Designing a minibinder for a putative Xre family DNA binding protein from Gordonia

Target sequence: MPDRVRGSLEWDTYAFSFGHRLATVRRERGLSQEALAFASGMHRNQVSNLERGVSNREPGISDPLLSTVYRLARALNVPPSYLLPDIDQAVQERSPEQGRMSRSRG

Starting binder sequence: SRRMRLKRRLRRLTKRFIAVNVKKGPNKVKKEVKEIKVVLKELIKDFGDKKAKKALKQVKKVEKGSKNAKELQNELFDLLIRVLQ

Here is the predicted structure of the unmutated complex.
Amino acid sequence: MPDRVRGSLEWDTYAFSFGHRLATVRRERGLSQEALAFASGMHRNQVSNLERGVSNREPGISDPLLSTVYRLARALNVPPSYLLPDIDQAVQERSPEQGRMSRSRG
Amino acid sequence: SRRMRLKRRLRRLTKRFIAVNVKKGPNKVKKEVKEIKVVLKELIKDFGDKKAKKALKQVKKVEKGSKNAKELQNELFDLLIRVLQ
């Protein structure tokens, strides 16, 4: 497991966008974070952390397992692609900190 | 124990209630609500469960069929989860 992928600038953006998409769909379904956690078989704290893009593990940025994404999608009755940012874009190379991500075109 | 068996049944029913609400909408959950009501009444009758009493009051609001059905059901989800904790 590559330790540094989750702390890269590109990864932070994916993690935060995933969290925003998750919260949006959850609110559309009228589910509290606790109800979604219950329906998807996970802790409420895990749902809260995912929506904020954070993790209790280093480097502090969320990185859900693929199975977690599918469990959330099933509980919310959406395709998993609804929760994933930029699914039709080329994944960019990891950049140095700050200021370089926008130069690539997909 | 019988209390644990009732709570396991309530857990399964609550998962199904949320799933049907999400997939089919708040107007398609009458069967699930009735089954939940039965279990809540048994928890109250046999164990005096105070959280089940609170959830049963919310069930009765849901059964009245007000135009706020979605909001009433969402509140019921959280109350049911508290019974299960």

Every structure described here, and every gain, loss or lack of change in binding, is computed rather than measured.

Problem: In trial 1, is the binder variant Thr14Ile/Lys15Asp/Val22His a predicted improvement or a regression from the starting design?

Solution: A large regression, so the starting binder remains the working design. In its first helix, Thr14 and Lys15 lie against target Phe38, while Val22 nestles among target Arg29, Leu31 and Leu76. The variant cannot be placed reliably on the target, so its contacts are unknown. Aspartate lacks the long carbon chain that lysine can lay over a ring, and histidine is larger and more polar than valine; either could contribute.

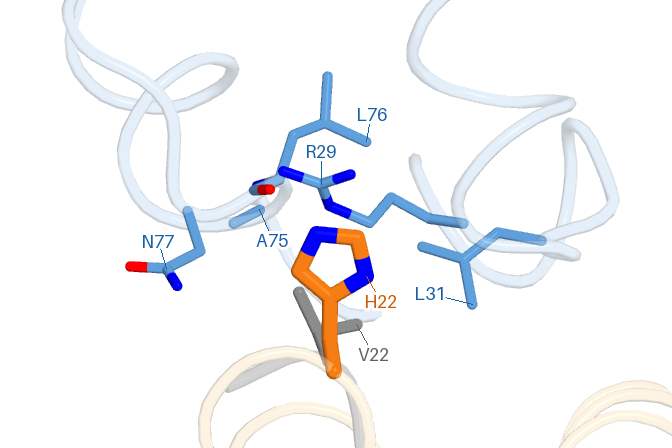
Val22His overlaid on the earlier pose near target Arg29, Leu31 and Leu76, with the old side chain gray, the new one orange and target residues blue. Throughout, dashed lines are the polar contacts of just the one model drawn; the text follows the consensus of the predictions, so the two can differ.

Problem: In trial 2, should we expect Asn74Phe/Phe77Tyr/Asp78Asn to leave binding intact or change it?

Solution: Change it, much for the worse, and the mutations are dropped. In the binder's fourth helix, Asn74 hydrogen-bonds to the backbone of target Gly30, Phe77 rests on target Leu31 and Ala35, and Asp78 hydrogen-bonds to target Ser32. No dependable arrangement emerges for the variant. Added bulk beside the target's loop may be a problem, as may the lost charge at position 78.

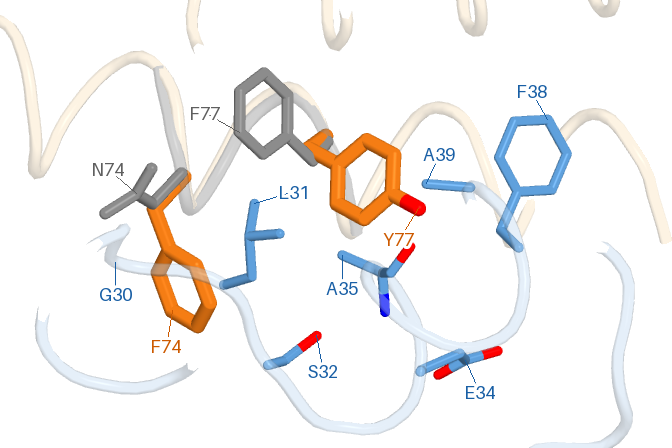
Phe77Tyr and Asn74Phe overlaid on the earlier pose, with target Gly30, Leu31, Ser32 and Ala35.

Problem: In trial 3, does Lys15Phe/Val22Met/Lys23Gln do anything to predicted binding?

Solution: Yes, it weakens it greatly, and the working design stands. Binder Lys15 touches target Phe38, Val22 meets target Arg29, Leu31 and Leu76, and Lys23 leans on target Asn77. Pairing a new ring with Phe38 sounds attractive, but the variant's position on the target is uncertain. Methionine may be too long for the space valine fills, though the three effects cannot be separated.

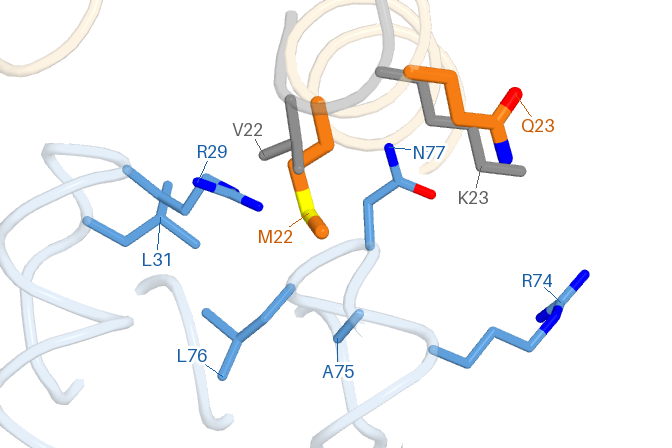
Val22Met and Lys23Gln overlaid on the earlier pose, with target Arg29, Leu31, Leu76 and Asn77.

Problem: In trial 4, going by the predictions, should Lys15Glu/Val22Ile/Phe77Leu be kept?

Solution: No; it seems to undermine binding, though less severely than the earlier variants. Binder position 15, beside target Phe38, reverses its charge. Val22 grows by one carbon next to target Leu31 and Leu76, and Phe77 gives up its ring over target Leu31 and Ala35. The latter two mutations preserve hydrophobic character, which might soften the loss, but there is no trustworthy complex to confirm it.

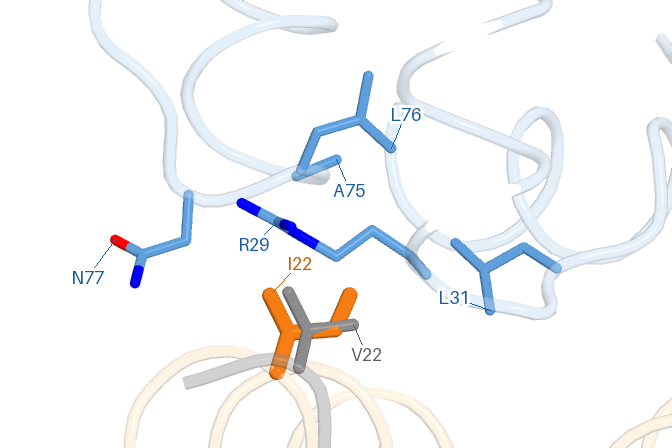
Val22Ile with target Arg29, Leu31 and Leu76.

Problem: In trial 5, is Arg11Ile/Lys15Ile/Lys70Asn predicted to be a poorer binder than the working design?

Solution: Yes, far poorer, and it is set aside. Binder Arg11 and Lys15 both lie against target Phe38, and Lys70 hydrogen-bonds to the backbone of target Glu28. Each is long, flexible and positive, and each replacement is shorter and neutral. Lost reach is a plausible cause, although the variant's contacts cannot be established.

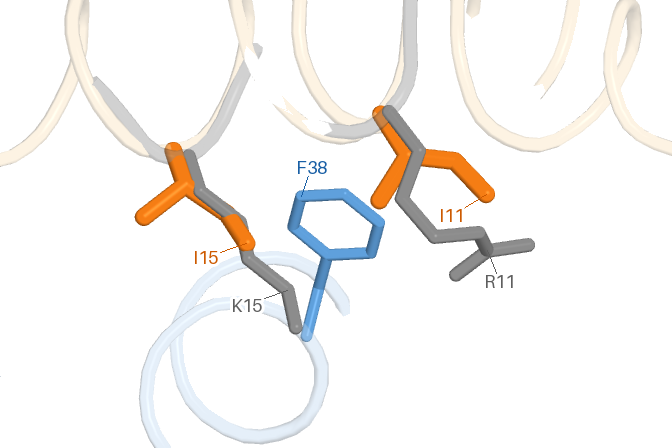
Lys15Ile and Arg11Ile overlaid on the earlier pose beside target Phe38.

Problem: In trial 6, is Asn74Ser/Phe77Lys/Leu84Phe an improvement or a regression in predicted binding?

Solution: A large regression, which is discarded. Serine shortens the binder side chain that bonds to target Gly30, lysine brings a charge where Phe77 covers target Leu31 and Ala35, and phenylalanine enlarges Leu84 beside target Phe38. The variant finds no convincing placement. Burying a charge against nonpolar side chains is usually costly, making Phe77Lys a reasonable suspect.

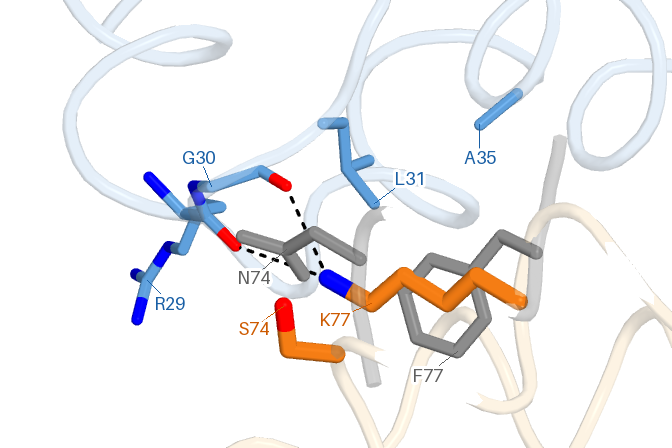
Phe77Lys and Asn74Ser with target Gly30, Leu31 and Ala35.

Problem: In trial 7, should we expect Lys15Phe/Asp78Gln/Gln85Ile to preserve binding or alter it?

Solution: Alter it, sharply for the worse, so nothing carries forward. Besides changing binder Lys15 next to target Phe38, it replaces Asp78, which hydrogen-bonds to target Ser32, and the terminal Gln85, which does so to target Glu34. Glutamine has a different reach from aspartate, and isoleucine's side chain cannot hydrogen-bond. These polar links may matter, but the modelled complex is too uncertain to tell.

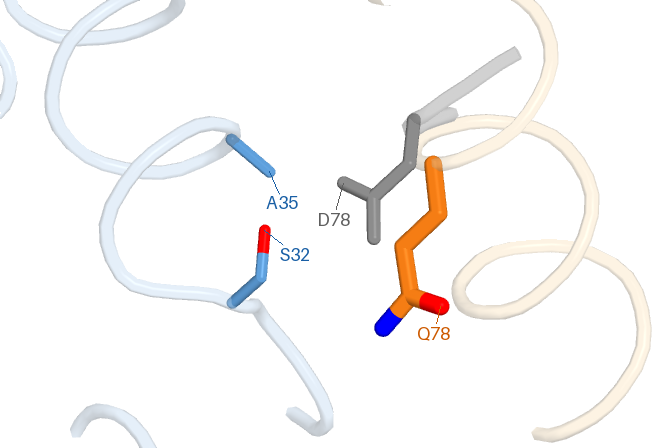
Asp78Gln overlaid on the earlier pose, with target Ser32 and Ala35.

Problem: In trial 8, does Val22Glu/Lys23Glu/Phe77Met have any effect on computed binding?

Solution: Yes, it weakens it severely and is dropped. Glutamate at binder position 22 could in principle pair with target Arg29, but valine's other partners there are the nonpolar Leu31 and Leu76, which probably suit a charge poorly. Binder Lys23 also reverses charge beside target Asn77, and Phe77 loses its ring over target Ala35. No credible complex shows which matters most.

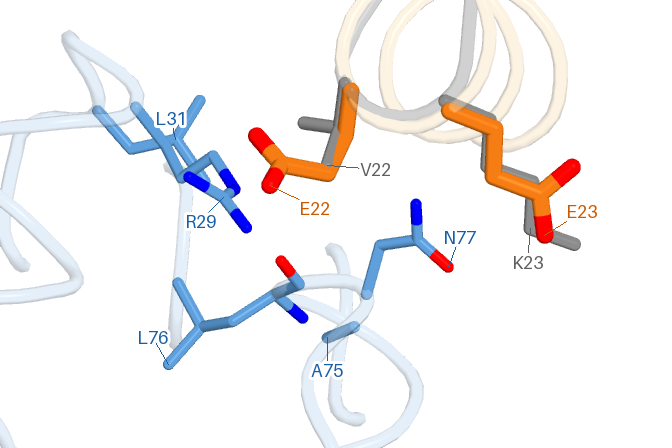
Val22Glu and Lys23Glu overlaid on the earlier pose, with target Arg29, Leu31, Leu76 and Asn77.

Problem: In trial 9, do the predictions support adopting Asn27Lys?

Solution: No; it seems to undermine binding badly. Binder Asn27 sits in a loop and has no lasting contact with the target, yet this mutation alone leaves the binder without a reliable placement. The contacts do not explain this. Asparagine often stabilizes turns, so the loop's shape may be involved.

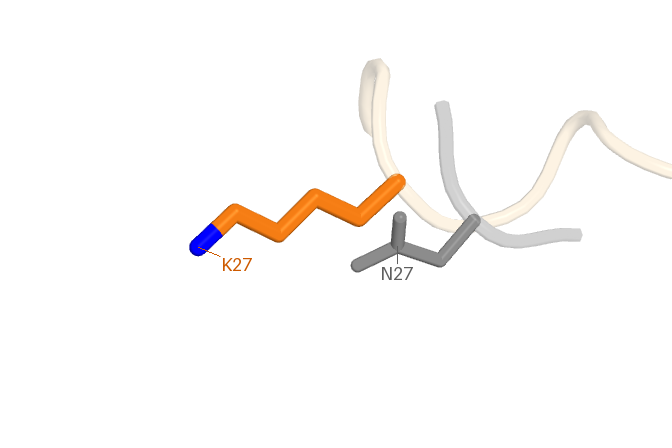
Asn27Lys, with no target residue near enough to draw.

Problem: In trial 10, is Ile18Phe/Lys23Arg/Lys70Leu expected to bind more poorly than the working design?

Solution: Yes, much more poorly, so the working design is unchanged. Binder Ile18 lies against both target Leu31 and Phe38, where a ring may not fit. Arginine keeps the charge beside target Asn77, but leucine cannot reproduce binder Lys70's hydrogen bond to the target Glu28 backbone. With the variant's placement unresolved, crowding remains only a possible explanation.

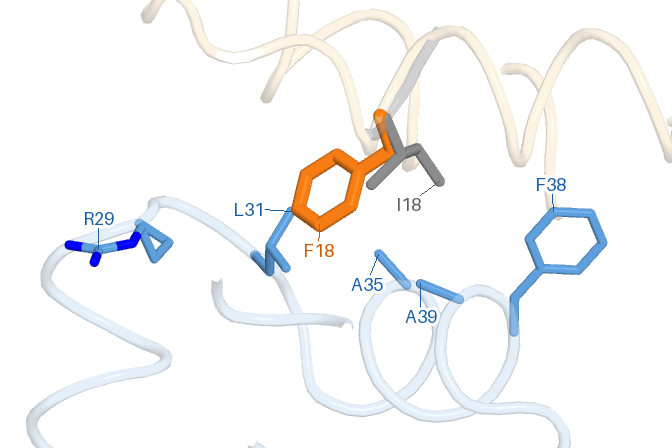
Ile18Phe overlaid on the earlier pose, with target Leu31, Ala35, Phe38 and Ala39.

Problem: In trial 11, is Asn21Phe a predicted improvement or a regression?

Solution: An improvement, and it becomes the working design. Asn21, in the binder's first helix, only grazes target Arg29, whereas phenylalanine settles against target Gly30 and Leu31. Glycine has no side chain, so a flat ring can approach its backbone closely while also covering the leucine. That added nonpolar contact probably explains the gain.

The surroundings adjust too. Binder Asn74 gains a hydrogen bond to the target Ser32 backbone but no longer presses against Gly30. Binder Lys70 loses its bond to target Glu28, and Ile81 its contact with target Ala35.

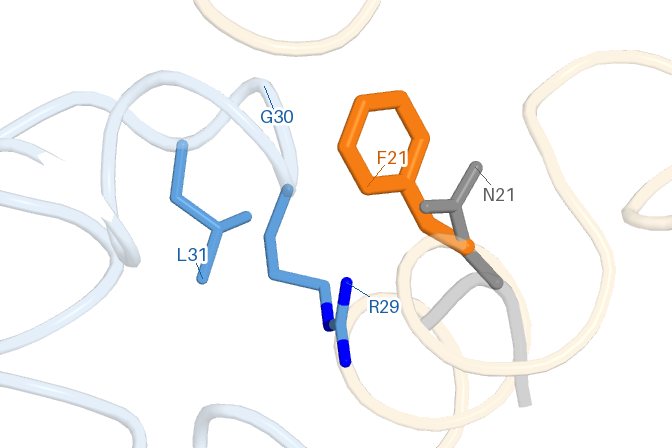
Asn21Phe with target Arg29, Gly30 and Leu31.

Problem: In trial 12, should we expect Phe21Val/Lys23Leu/Asp78Ile to leave binding as it is or change it?

Solution: Change it, greatly for the worse, so binder Phe21 stays. Valine is probably too short to cover target Gly30 and Leu31 as the ring does. Binder Lys23, against target Asn77, and Asp78, now only brushing target Ser32, Glu34 and Ala35, both turn hydrophobic near polar groups. The variant has no dependable fit, and any of the three could be responsible.

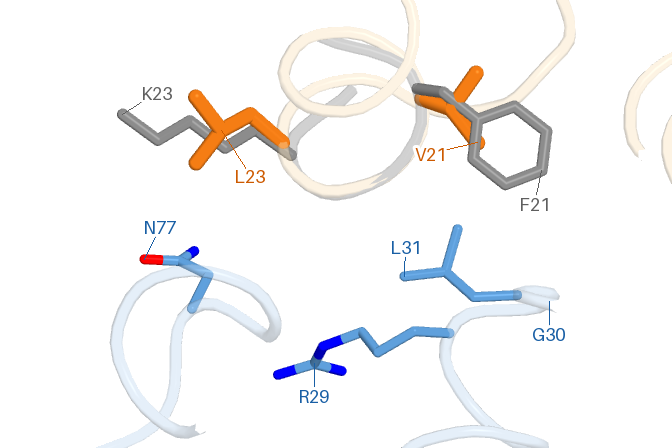
Phe21Val and Lys23Leu with target Gly30, Leu31 and Asn77.

Problem: In trial 13, does Val22Leu/Phe77His/Leu84Phe do anything to modelled binding?

Solution: Yes, it weakens it greatly and is not retained. Leucine changes the size and branching of binder Val22, next to target Leu31 and Leu76. Histidine puts a polar ring where binder Phe77 meets target Ala35, and Leu84 grows beside target Phe38. The new contacts are unknown, but every replacement of Val22 so far is larger and belongs to a losing variant, suggesting a tight space.

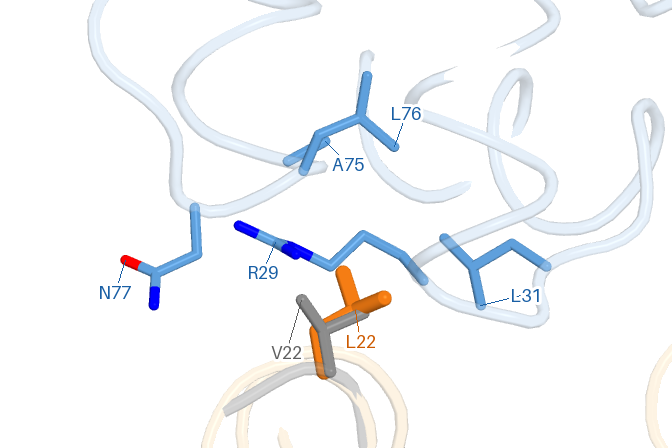
Val22Leu overlaid on the earlier pose, with target Arg29, Leu31 and Leu76.

Problem: In trial 14, on predicted binding, should Arg8Asn/Ile36Val/Leu79Lys be kept?

Solution: Yes; it seems to boost binding, and all three mutations join the working design. They lie in the binder's first, second and fourth helices, respectively, and none makes a persistent contact with the target before or after. The contacts therefore do not explain the gain, though a subtle change in how the binder's helices sit together is possible.

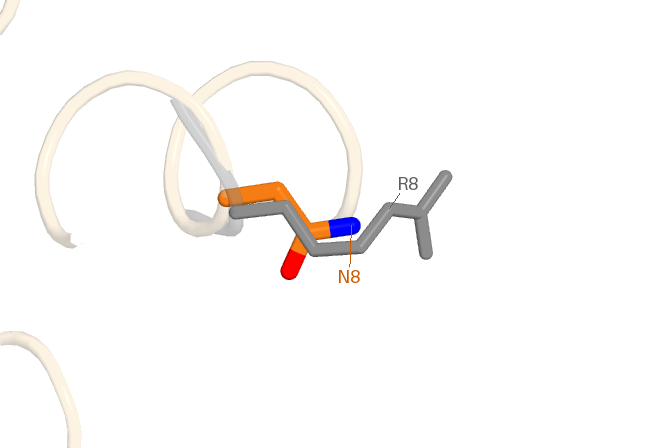
Arg8Asn, with no target residue within drawing range.

Problem: In trial 15, is Lys23His/Asn74Ile/Asp78His a poorer predicted binder than the working design?

Solution: Yes, by a wide margin, and it is discarded. Binder Asn74 now hydrogen-bonds to the target's Gly30 backbone and to Ser32, and lies against Leu31. Isoleucine offers branched bulk there without the polar group. The histidines replace binder Lys23 at target Asn77 and Asp78 at target Glu34. The variant cannot be positioned with confidence, so crowding at the target's loop is only an inference.

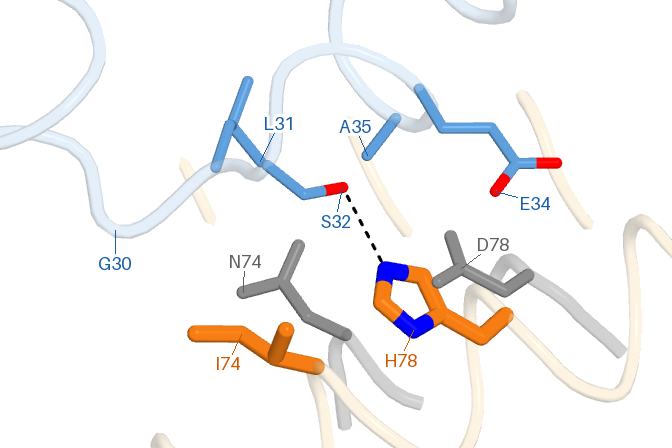
Asn74Ile and Asp78His with target Gly30, Leu31, Ser32 and Glu34.

Problem: In trial 16, is Asp46Glu/Lys60Arg/Phe77Ile an improvement or a regression in computed binding?

Solution: A regression, so the working design stands. Binder positions 46 and 60, in the second and third helices, have no stable target contact either way. Phe77 rests on target Ala35, which isoleucine only skims, and binder Asn74 loses contact with target Leu31. Binder Ile18 gains contact with target Ala39 and Gln85 bonds to target Glu34, but these apparently do not compensate.

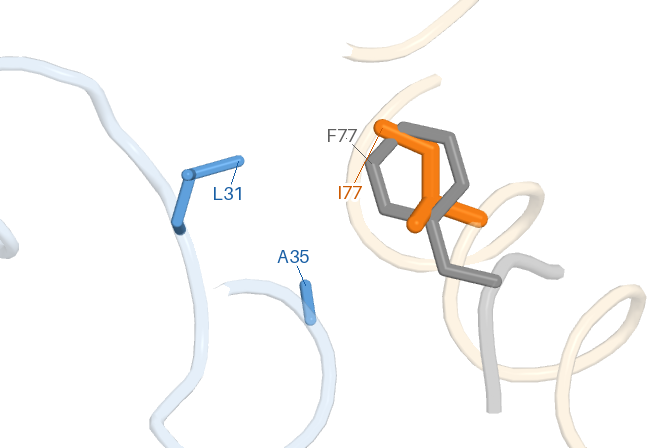
Phe77Ile with target Leu31 and Ala35.

Problem: In trial 17, should we expect Arg3Glu/Asn74Gly/Phe77Ile to leave binding intact or change it?

Solution: Change it, for the better, and this becomes the working design. Binder position 3 stays clear of the target. Glycine gives up Asn74's hydrogen bonds to target Gly30 and Ser32 and merely grazes Gly30, while Ile77 touches target Leu31 and Ala35 lightly, in place of the ring's firmer contact with Ala35. Meanwhile, binder Ile18 reaches target Ala39, and Lys70 regains its bond to the target Glu28 backbone and lies against Gly30.

Trimming positions 74 and 77 together may let the binder seat better. Since Phe77Ile also appears in the losing trial 16, its value may depend on its neighbors, and no single mutation can be credited.

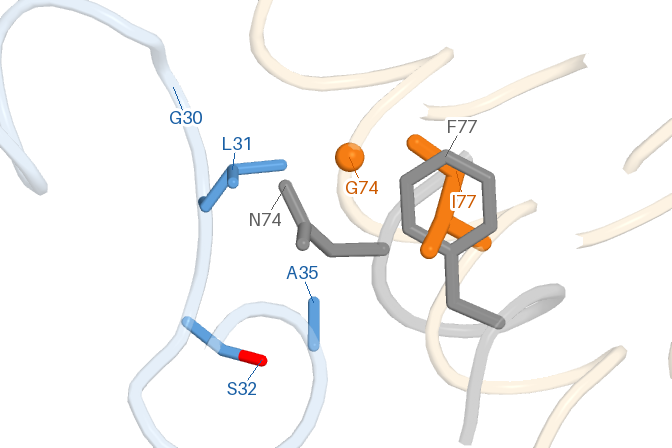
Asn74Gly and Phe77Ile with target Gly30, Leu31, Ser32 and Ala35.

Problem: In trial 18, does Ile81Asn do anything to predicted binding?

Solution: Yes, it weakens it drastically, so isoleucine stays. Ile81, in the binder's fourth helix, fits against Glu34, Ala35 and Phe38 on a target helix. Asparagine is similar in size but polar, and with it no reliable complex forms in the prediction. As the only mutation, it points to a need for hydrophobic contact here.

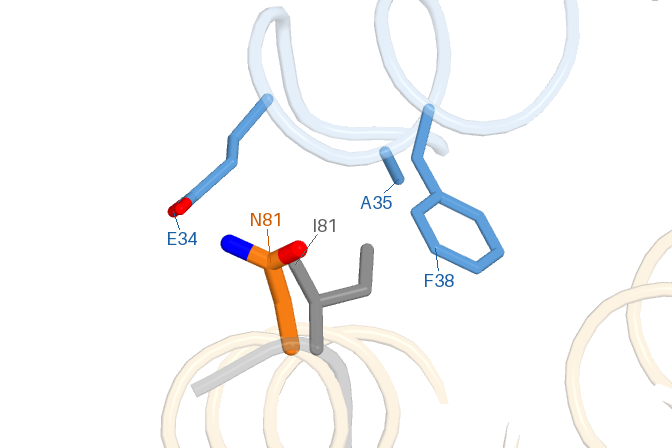
Ile81Asn overlaid on the earlier pose, with target Glu34, Ala35 and Phe38.

Problem: In trial 19, do the predictions support adopting Asp46Glu?

Solution: It is optional; binding seems unaffected, and the working design keeps aspartate. The mutation preserves the charge in the binder's second helix, and neither side chain engages the target. This suggests that trial 16's loss comes from its other mutations, although the background now differs.

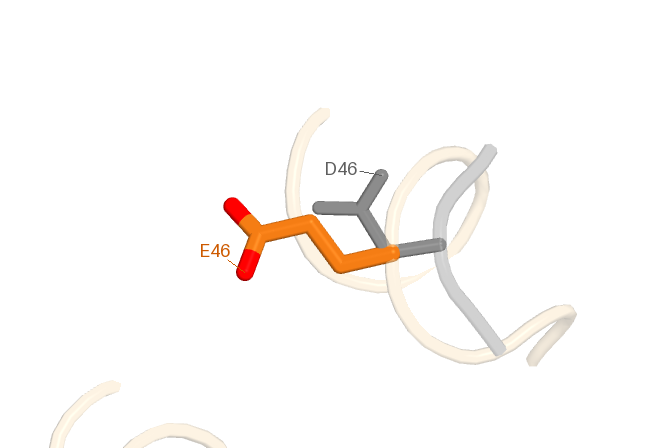
Asp46Glu, with no target residue close enough to show.

The best design overall comes from trial 17 and carries Arg3Glu/Arg8Asn/Asn21Phe/Ile36Val/Asn74Gly/Phe77Ile/Leu79Lys. It is predicted to bind far better than the starting design, with a confidently modelled interface.

Final binder sequence: SREMRLKNRLRRLTKRFIAVFVKKGPNKVKKEVKEVKVVLKELIKDFGDKKAKKALKQVKKVEKGSKNAKELQGELIDKLIRVLQ

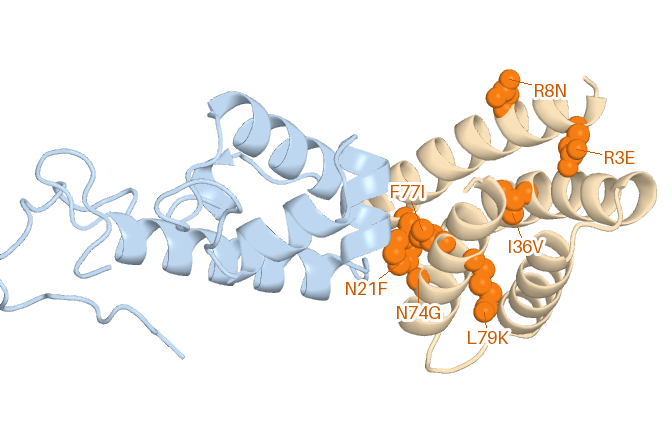
The whole final complex, with the target pale blue, the binder pale orange and side chains that differ from the start as orange spheres.

The predictions favor a binder that covers two hydrophobic areas of this target. Around target Phe38, they favor the long side chains of binder Arg11 and Lys15, the compact Thr14, and aliphatic Ile18, Ile81 and Leu84. Around target Leu31, which Ile18 also reaches, they favor an aromatic ring at binder position 21 and a small hydrophobic valine at 22. Single mutations give the firmest support to Phe21 and Ile81; the other preferences rest on contacts and combined mutations.

At the edges, the favored design keeps binder Lys23 against target Asn77 and uses Lys70, Asp78 and Gln85 to hydrogen-bond to the target's Glu28 backbone, Ser32 and Glu34, respectively. It pairs glycine at binder position 74 with isoleucine at 77. The predictions argue against making binder position 81 polar or putting lysine at loop position 27 and, more tentatively, against enlarging positions 18, 22, 74 or 84 or placing a charge against target Leu31.